# Editing a nanobody against an alkaline-shock protein

Target, an alkaline-shock protein from unclassified Eubacteriales: MNKEEKVLGQVQIANEVIESIASIAAIEVDGVYGMAGNVTGDLMKLIGVKNLAQGVKVDVEERKVKLEVFVIVRFGYEIPKLASELQTKIKTEVETMSGLEVTTVNINIAGVFANGVK

Starting nanobody (both chains are numbered sequentially): EVQLVESGGGLVQPGGSLRLSCAASGFTLIDYFTSWVRQAPGKGLEWVSYINRNEGTINYADSVKGRFTISRDNSKNTLYLQMNSLRAEDTASYYCARETDDDESIFVWGQGTLVTVSS

Predicted complex (target, then binder):
């Protein structure tokens, strides 16, 4: 059923809520250490993105969502597979909880966590 | 602005050699733990070699010992990886990585340089 057919009014979902849904979904994926939104000044300089709340940038247009997700990943994980799992998990959770269509999930590996390398 | 820019990758035959470079800017290389890591097709991220701060310890993964040499040129603020006796299993994207200021267990990295070892 096309949701556009029944609009008598609209529910607006703040970008902040979408960011939270996406960040929680990302952290649940095995191999993700954390979101870049808690990163140091070094990572912010490297990322080149100001005001990166919770490691997610959201663009919503005409009930479609584009996401830029910045994560720190653990050593030992296969990056292409991890990125694919992230894309699937985030899309599913955001669509389920917001009712919006997610058209793009871009995964950015901002850093790598390696305990015990030294 | 902190940057790490890898270069020197390419196509090489088994038994050949390559030298990778990592030009660092926005920080002084000798002050940080720095390393080379790689991502081979179908495998997870692997560390290759590291050099600790100052005149610190150098270490290598067992799979590259005796074939690879990490070094740095402090006057050029550049980290190197000399790769000799290359094998097909060395095929990977190679990244230069530096520990962050706030959490030494988290590393930033460059865009990488692709090394392909094939006949």
């Amino acid at each position: 059923m096309n949701k556009e057919e029944k609009v008598l009014g609209q529910v607006q979902i703040a970008n902040e809520v979408i960011e939270s849904i996406a960040s929680i979904a990302a952290i649940e994926v095995d191999g993700v250490y954390g979101m870049a939104g808690n990163v140091t000044g070094d990572l912010m300089k490297l990322i080149g993105v100001k005001n990166l709340a919770q490691g997610v940038k959201v663009d919503v247009e005409e009930r479609k969502v584009k996401l830029e997700v910045f994560v720190i990943v653990r050593f030992g994980y296969e990056i292409p597979k991890l990125a694919s799992e992230l894309q699937t998990k985030i899309k599913t959770e955001v669509e389920t909880m917001s009712g919006l269509e997610v058209t793009t999930v871009n995964i950015n590996i901002a850093g790598v966590f390696a305990n015990g390398v030294k | 602005e902190v940057q790490l820019v890898e270069s020197g990758g390419g196509l090489v035959q088994p038994g050949g050699s390559l030298r990778l470079s990592c030009a660092a800017s926005g920080f002084t290389l000798i002050d940080y733990f720095t390393s080379w890591v790689r991502q081979a097709p179908g495998k997870g991220l692997e560390w290759v070699s590291y050099i600790n701060r100052n005149e610190g310890t150098i270490n290598y993964a067992d799979s590259v010992k005796g074939r690879f040499t990490i070094s740095r040129d402090n006057s050029k603020n550049t980290l190197y990886l000399q790769m000799n006796s290359l094998r097909a299993e060395d095929t990977a994207s190679y990244y230069c990585a530096r520990e962050t200021d706030d959490d030494e267990s988290i590393f930033v990295w460059g865009q990488g340089t692709l090394v392909t070892v094939s006949s």

All structures and binding outcomes here were computed, not measured.

## Mutant 1

R53P, R98K, F107T and V108I were together predicted to be very damaging. In the starting binder's CDR3 loop, R98 formed a salt bridge with target D42, F107 made a backbone hydrogen bond to target V112, and V108 leaned on target L46. Removing CDR2's R53 from beside the like-charged target K118 looked helpful, but the mutant had no reliable pose in which to check.

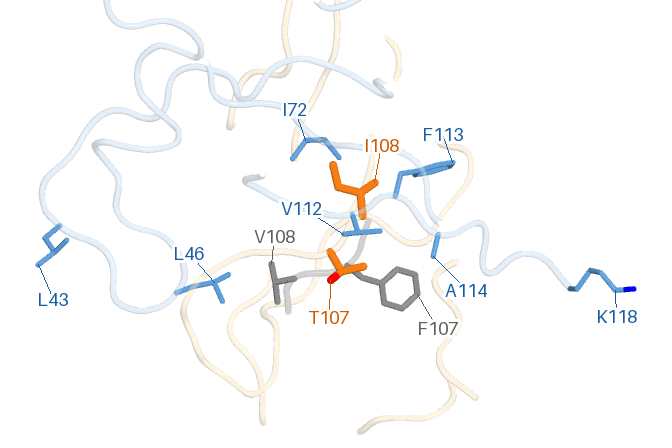
F107T and V108I near target L46, V112 and A114, with old side chains gray, new ones orange and target residues blue. Each close-up shows one of several predicted models, with close polar atoms joined by dashes; a bond that most other predictions lack is treated as absent in the text.

## Mutant 2

With E104D and S105I, the modelled interaction got much weaker, and the binder could not be placed with confidence. Its E104 had paired with target K118, while S105 lay against target F113 and bonded to A114 through the backbone. Aspartate keeps the charge but shortens its reach, which may have mattered.

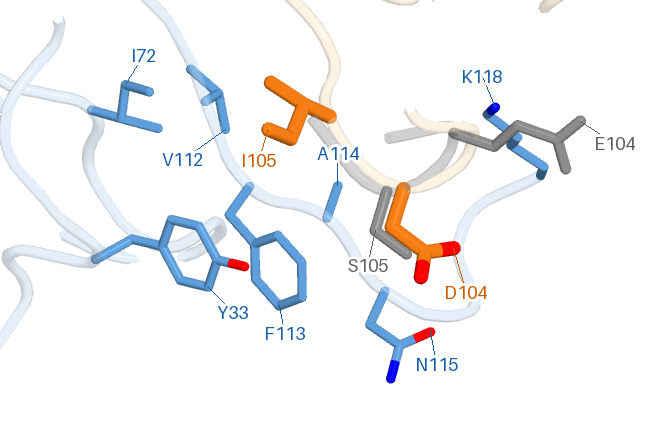
S105I and E104D beside target F113, A114 and K118.

## Mutant 3

The CDR3 pair D101N and D103Y was computed to be highly unfavorable. Binder D101 had hydrogen-bonded to target D42 despite their like charges, and D103 only grazed target Y33. Neutralizing D101 should have eased repulsion, so these contacts did not explain the loss of a dependable pose.

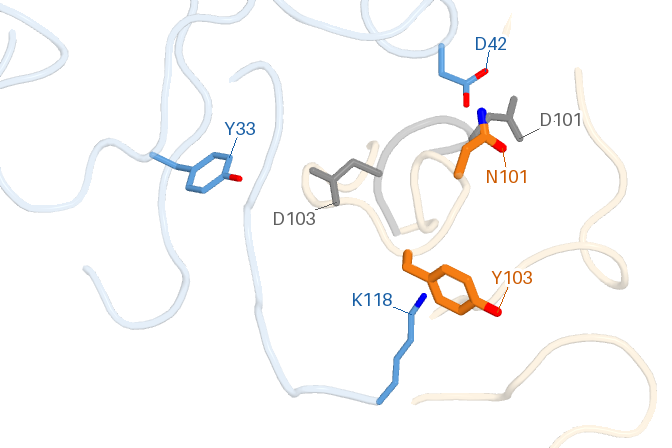
D103Y and D101N, laid onto the earlier pose, with target Y33, D42 and K118.

## Mutant 4

F33L with S105D was predicted to be damaging, and the binding mode became uncertain. The binder's F33, in CDR1, had rested on target V117 and K118. Leucine offered less surface there, and aspartate at 105 may have been a poor neighbor for the nonpolar target F113.

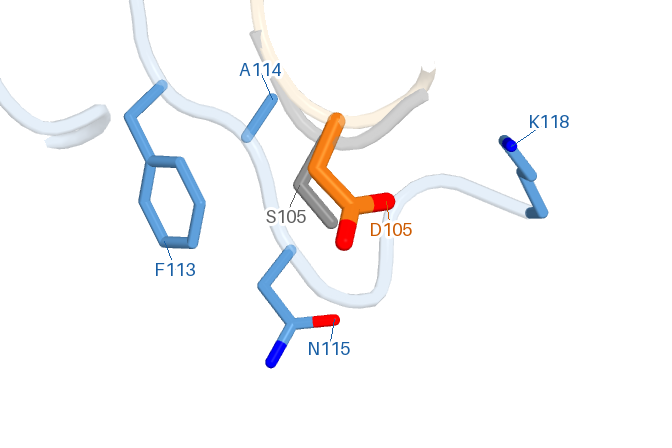
S105D next to target F113, A114 and N115.

## Mutant 5

F33D, D103S, S105I and I106L made the modelled interaction much stronger, and this became the best design so far. Binder D33 formed a salt bridge with target K118, which S103 just brushed.

The pose shifted, and CDR3 slid along the target by one residue. The backbone bond to target A114 passed from binder position 105 to 104, and the one to target V112 from 107 to 106. I105 now nestled among target Y33, V39, I72 and F113, a largely hydrophobic patch suited to isoleucine, while L106 lay against target A114. S105I had also been in mutant 2, so its value probably depended on the accompanying edits.

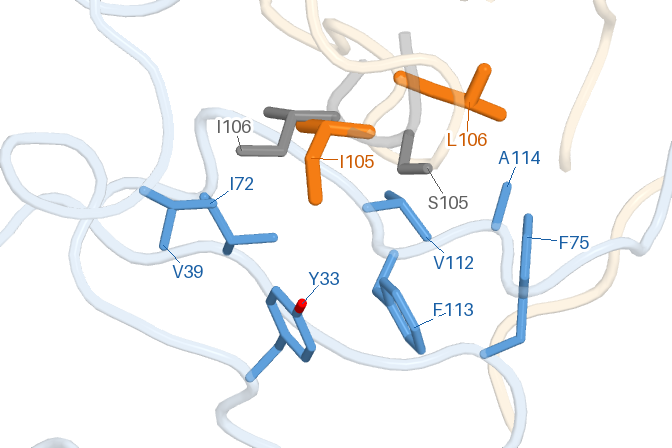
S105I and I106L, with the old binder laid onto the new pose, among target Y33, V39, I72, V112, F113 and A114.

## Mutant 6

Adding E55S, T100S, D101P and E104P was computed to be unfavorable. Binder P101 lost the hydrogen bonds that aspartate had made to target T40 and D42, and S100 no longer pressed against D42, plausibly loosening that end of CDR3. P104 kept the backbone bond to target A114, and position 55 in CDR2 had no lasting contact either way.

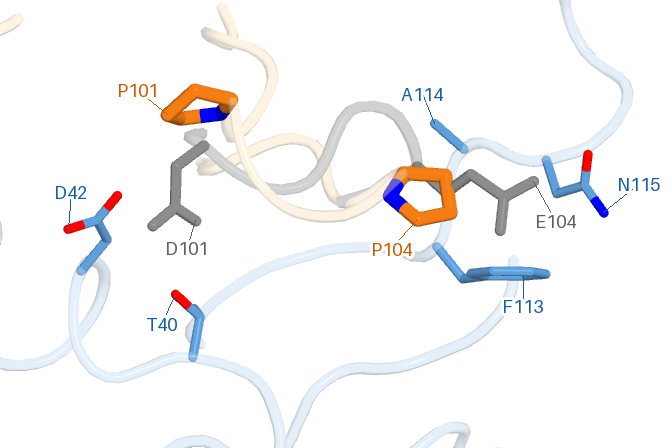
E104P and D101P with target T40, D42, F113 and A114.

## Mutant 7

For R98G, S103M, I105M and L106Y, the prediction was severe damage, with no trustworthy pose. Glycine removed the binder's salt bridge to target D42 and its contact with L46. The edits also replaced I105 in the hydrophobic patch and put a bulky ring at 106, beside target V112, leaving several possible causes.

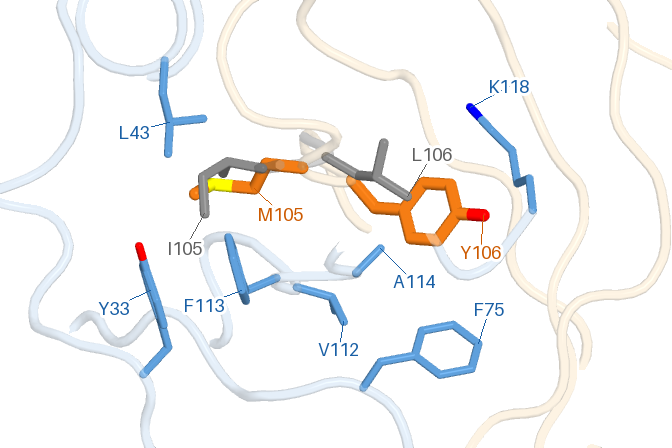
I105M and L106Y near target Y33, F75, V112 and F113.

## Mutant 8

The modelled interaction got weaker with E104P and F107D. Binder P104 preserved the contacts with target F113 and A114. F107 had covered target L43, L46 and I47, whereas D107 reached only L46. Putting a charge against that greasy surface may have been costly, though the proline could also have contributed.

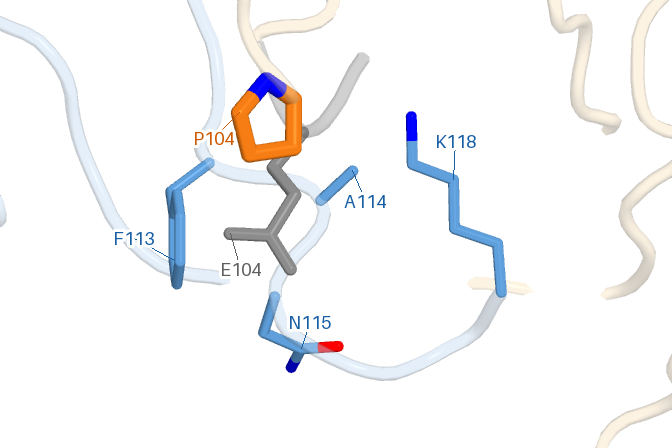
E104P alongside target F113, A114 and N115.

## Mutant 9

D102S, E104I, F107W and V108F were predicted to be strongly damaging, and no convincing complex emerged. Binder D102 had only skimmed target V39 and T40, and E104 had lain along F113. The larger rings may have crowded position 107, facing target L43 and L46, or 108, whose backbone had bonded to target A110.

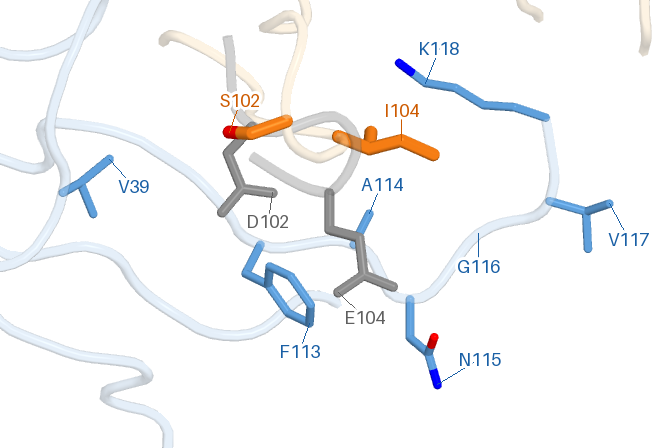
E104I and D102S with target V39, F113 and A114.

## Mutant 10

R98L plus L106P was computed to be very unfavorable and left the pose unresolved. Leucine at binder position 98 could not keep the salt bridge to target D42. Proline lacks a backbone NH, so at 106 it may have disturbed the pairing with target V112.

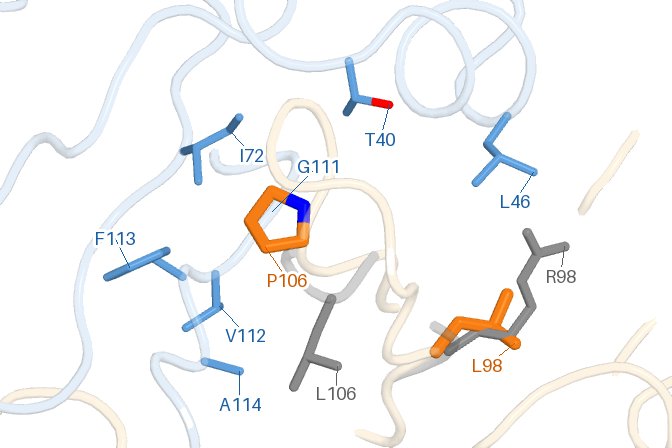
L106P and R98L, laid onto the earlier pose, near target L46, V112 and A114.

## Mutant 11

D33G, T57N, T100V and L106I weakened the modelled interaction. Binder G33 gave up the salt bridge to target K118, which N57 in CDR2 scarcely reached. V100 moved from target D42 to L43 and L46, and I106 added contact with target F75. However, binder D101 lost its hydrogen bonds to target T40 and D42, suggesting that extra nonpolar contact did not repay the polar losses.

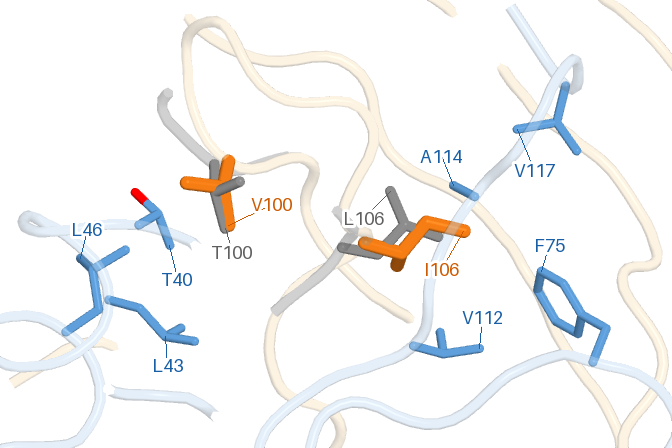
L106I and T100V among target L43, L46, F75 and V112.

## Mutant 12

E104Q with F107A was predicted to be advantageous, making this the best design so far. Binder Q104 kept the backbone bond to target A114 but left F113, and A107 only lightly touched target L43, L46, A110 and G111. Elsewhere, binder D102 gained a hydrogen bond to target T40, E99 met target A114 and I105 met target G111, while framework Q39 let go of target I79.

The large ring at 107 was evidently dispensable. A small, neutral side chain may have let the loop settle differently, but neither edit was tested alone.

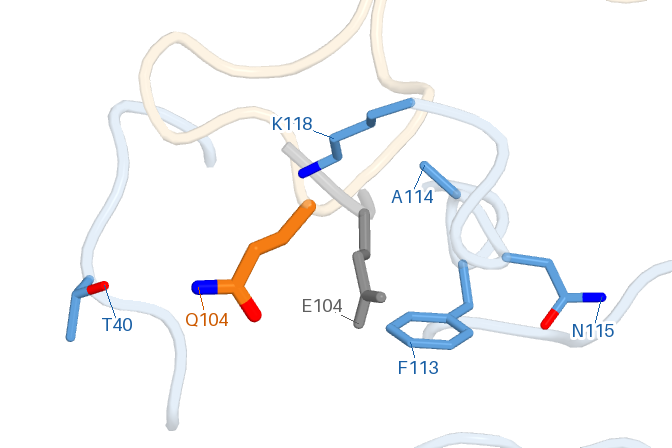
E104Q near target F113, A114 and N115.

## Mutant 13

D101R and Q104I were computed to be unfavorable. Arginine looked a natural partner for target D42, yet R101 made only a backbone hydrogen bond to it, and the binder's R98 lost its salt bridge there. That loss may have outweighed the contacts binder I104 gained with target F113 and N115.

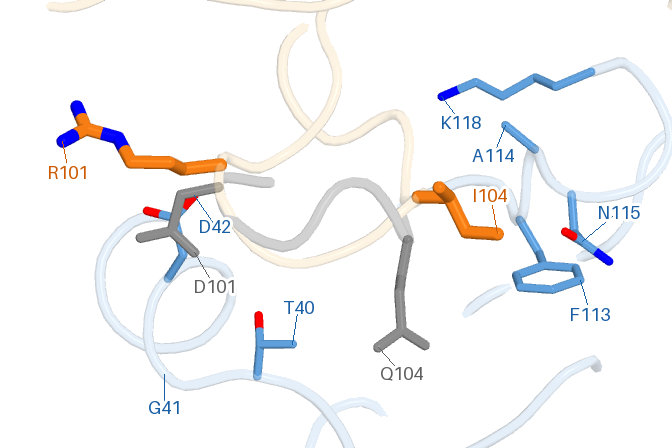
Q104I and D101R with target D42, F113 and N115.

## Mutant 14

With E99I, D102Y, Q104R and I105V, the modelled interaction became far weaker and no pose was credible. Binder E99 and Q104 had both contacted target A114. Tyrosine probably could not reproduce D102's hydrogen bonds to target T40 and G41, and valine at 105 offered less bulk to target I72 and F113.

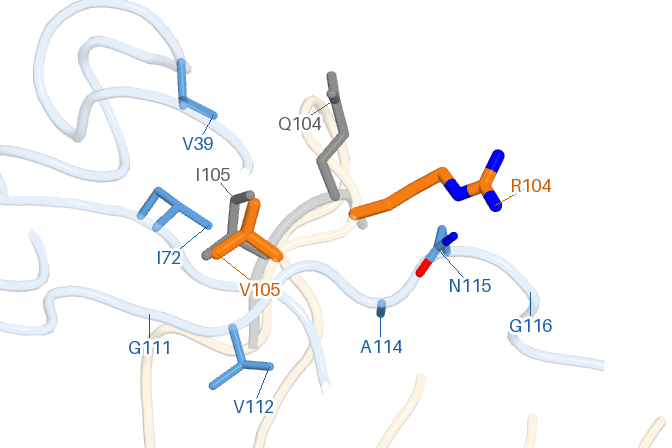
I105V and Q104R near target I72, G111 and A114.

## Mutant 15

Heavy damage was predicted for T100V, D102A, I105L and L106K, whose placement on the target was doubtful. Alanine removed binder D102's hydrogen-bonding side chain, and lysine brought a charge where L106 had touched target F75. The subtler edits altered residues that had met target L43 (binder 100) and I72 (binder 105), so no single cause stood out.

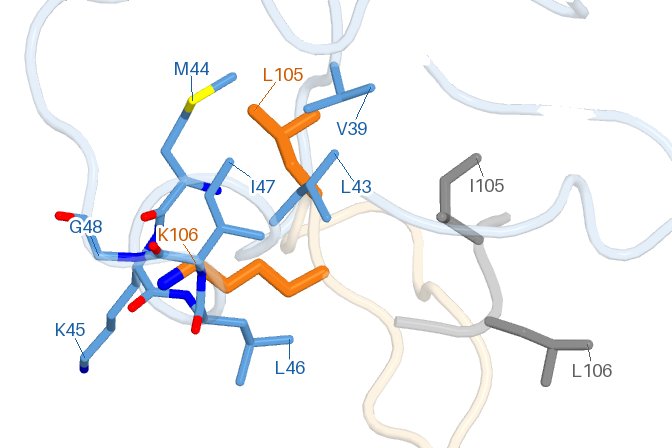
I105L and L106K, laid onto the earlier pose, with target V39, L43, L46 and I47.

## Mutant 16

D33Y with T100S was computed to be highly unfavorable. Binder D33, by now only marginally touching target K118, became a tyrosine resting on target A114, while binder E99 lost its contact with that residue. S100 lacked threonine's methyl group and gave up target L43. These modest changes did not fully explain so large a drop.

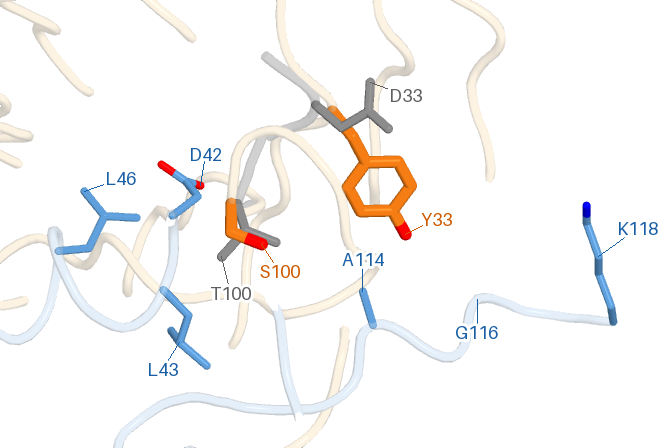
T100S and D33Y near target D42, L43, A114 and K118.

## Mutant 17

The modelled interaction got much weaker with D33S and R98Q. Binder S33 made no consistent contact. Neutral Q98 lost the salt bridge to target D42 and hardly reached L46, and binder D101 lost contacts with D42 too. This suggested that R98 helped hold that stretch of CDR3 in place, although D33S could have shared the blame.

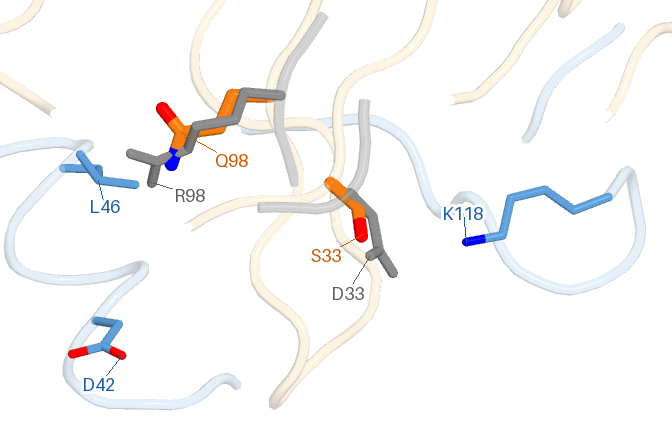
R98Q and D33S with target D42, L46 and K118.

## What the predictions favor

Mutant 12 was the best overall, with a confidently modelled interface and far stronger predicted binding than the start. It carried F33D, D103S, E104Q, S105I, I106L and F107A.

Final nanobody: EVQLVESGGGLVQPGGSLRLSCAASGFTLIDYDTSWVRQAPGKGLEWVSYINRNEGTINYADSVKGRFTISRDNSKNTLYLQMNSLRAEDTASYYCARETDDSQILAVWGQGTLVTVSS

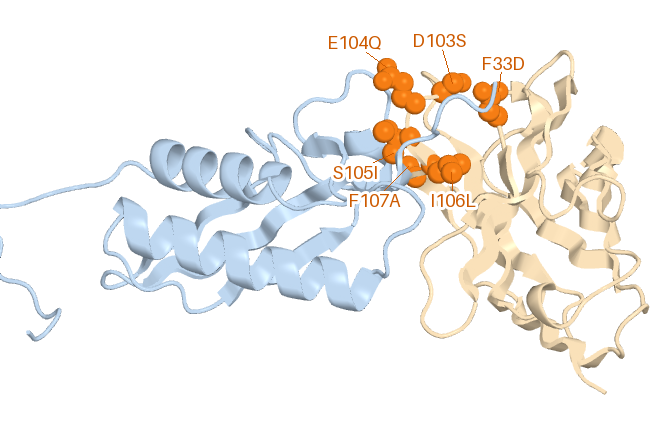
The final complex, with the target pale blue, the binder pale orange and side chains that differ from the start as orange spheres.

The predictions favored a CDR3 running along target V112 to A114, held by backbone bonds from binder positions 104 and 106. They favored isoleucine at 105 against target I72 and F113, leucine at 106 against target F75, and glutamine at 104 paired with a small, neutral 107. The binder's hydrophobic framework residues V37, L45 and W47 also covered target F75, while its Y50 met target K118.

Around target T40 to D42, the preferred binder residues were arginine at 98 for the salt bridge and aspartates at 101 and 102 for hydrogen bonds. Threonine at 100 met target L43, and aspartate remained the choice at 33, near target K118.

Since edits always came in groups, the warnings are inferences. The predictions argued against replacing binder R98, D101 or D102, putting proline or a charge at 106, putting aspartate or tryptophan at 107, and trading the polar contacts around target D42 for more hydrophobic surface.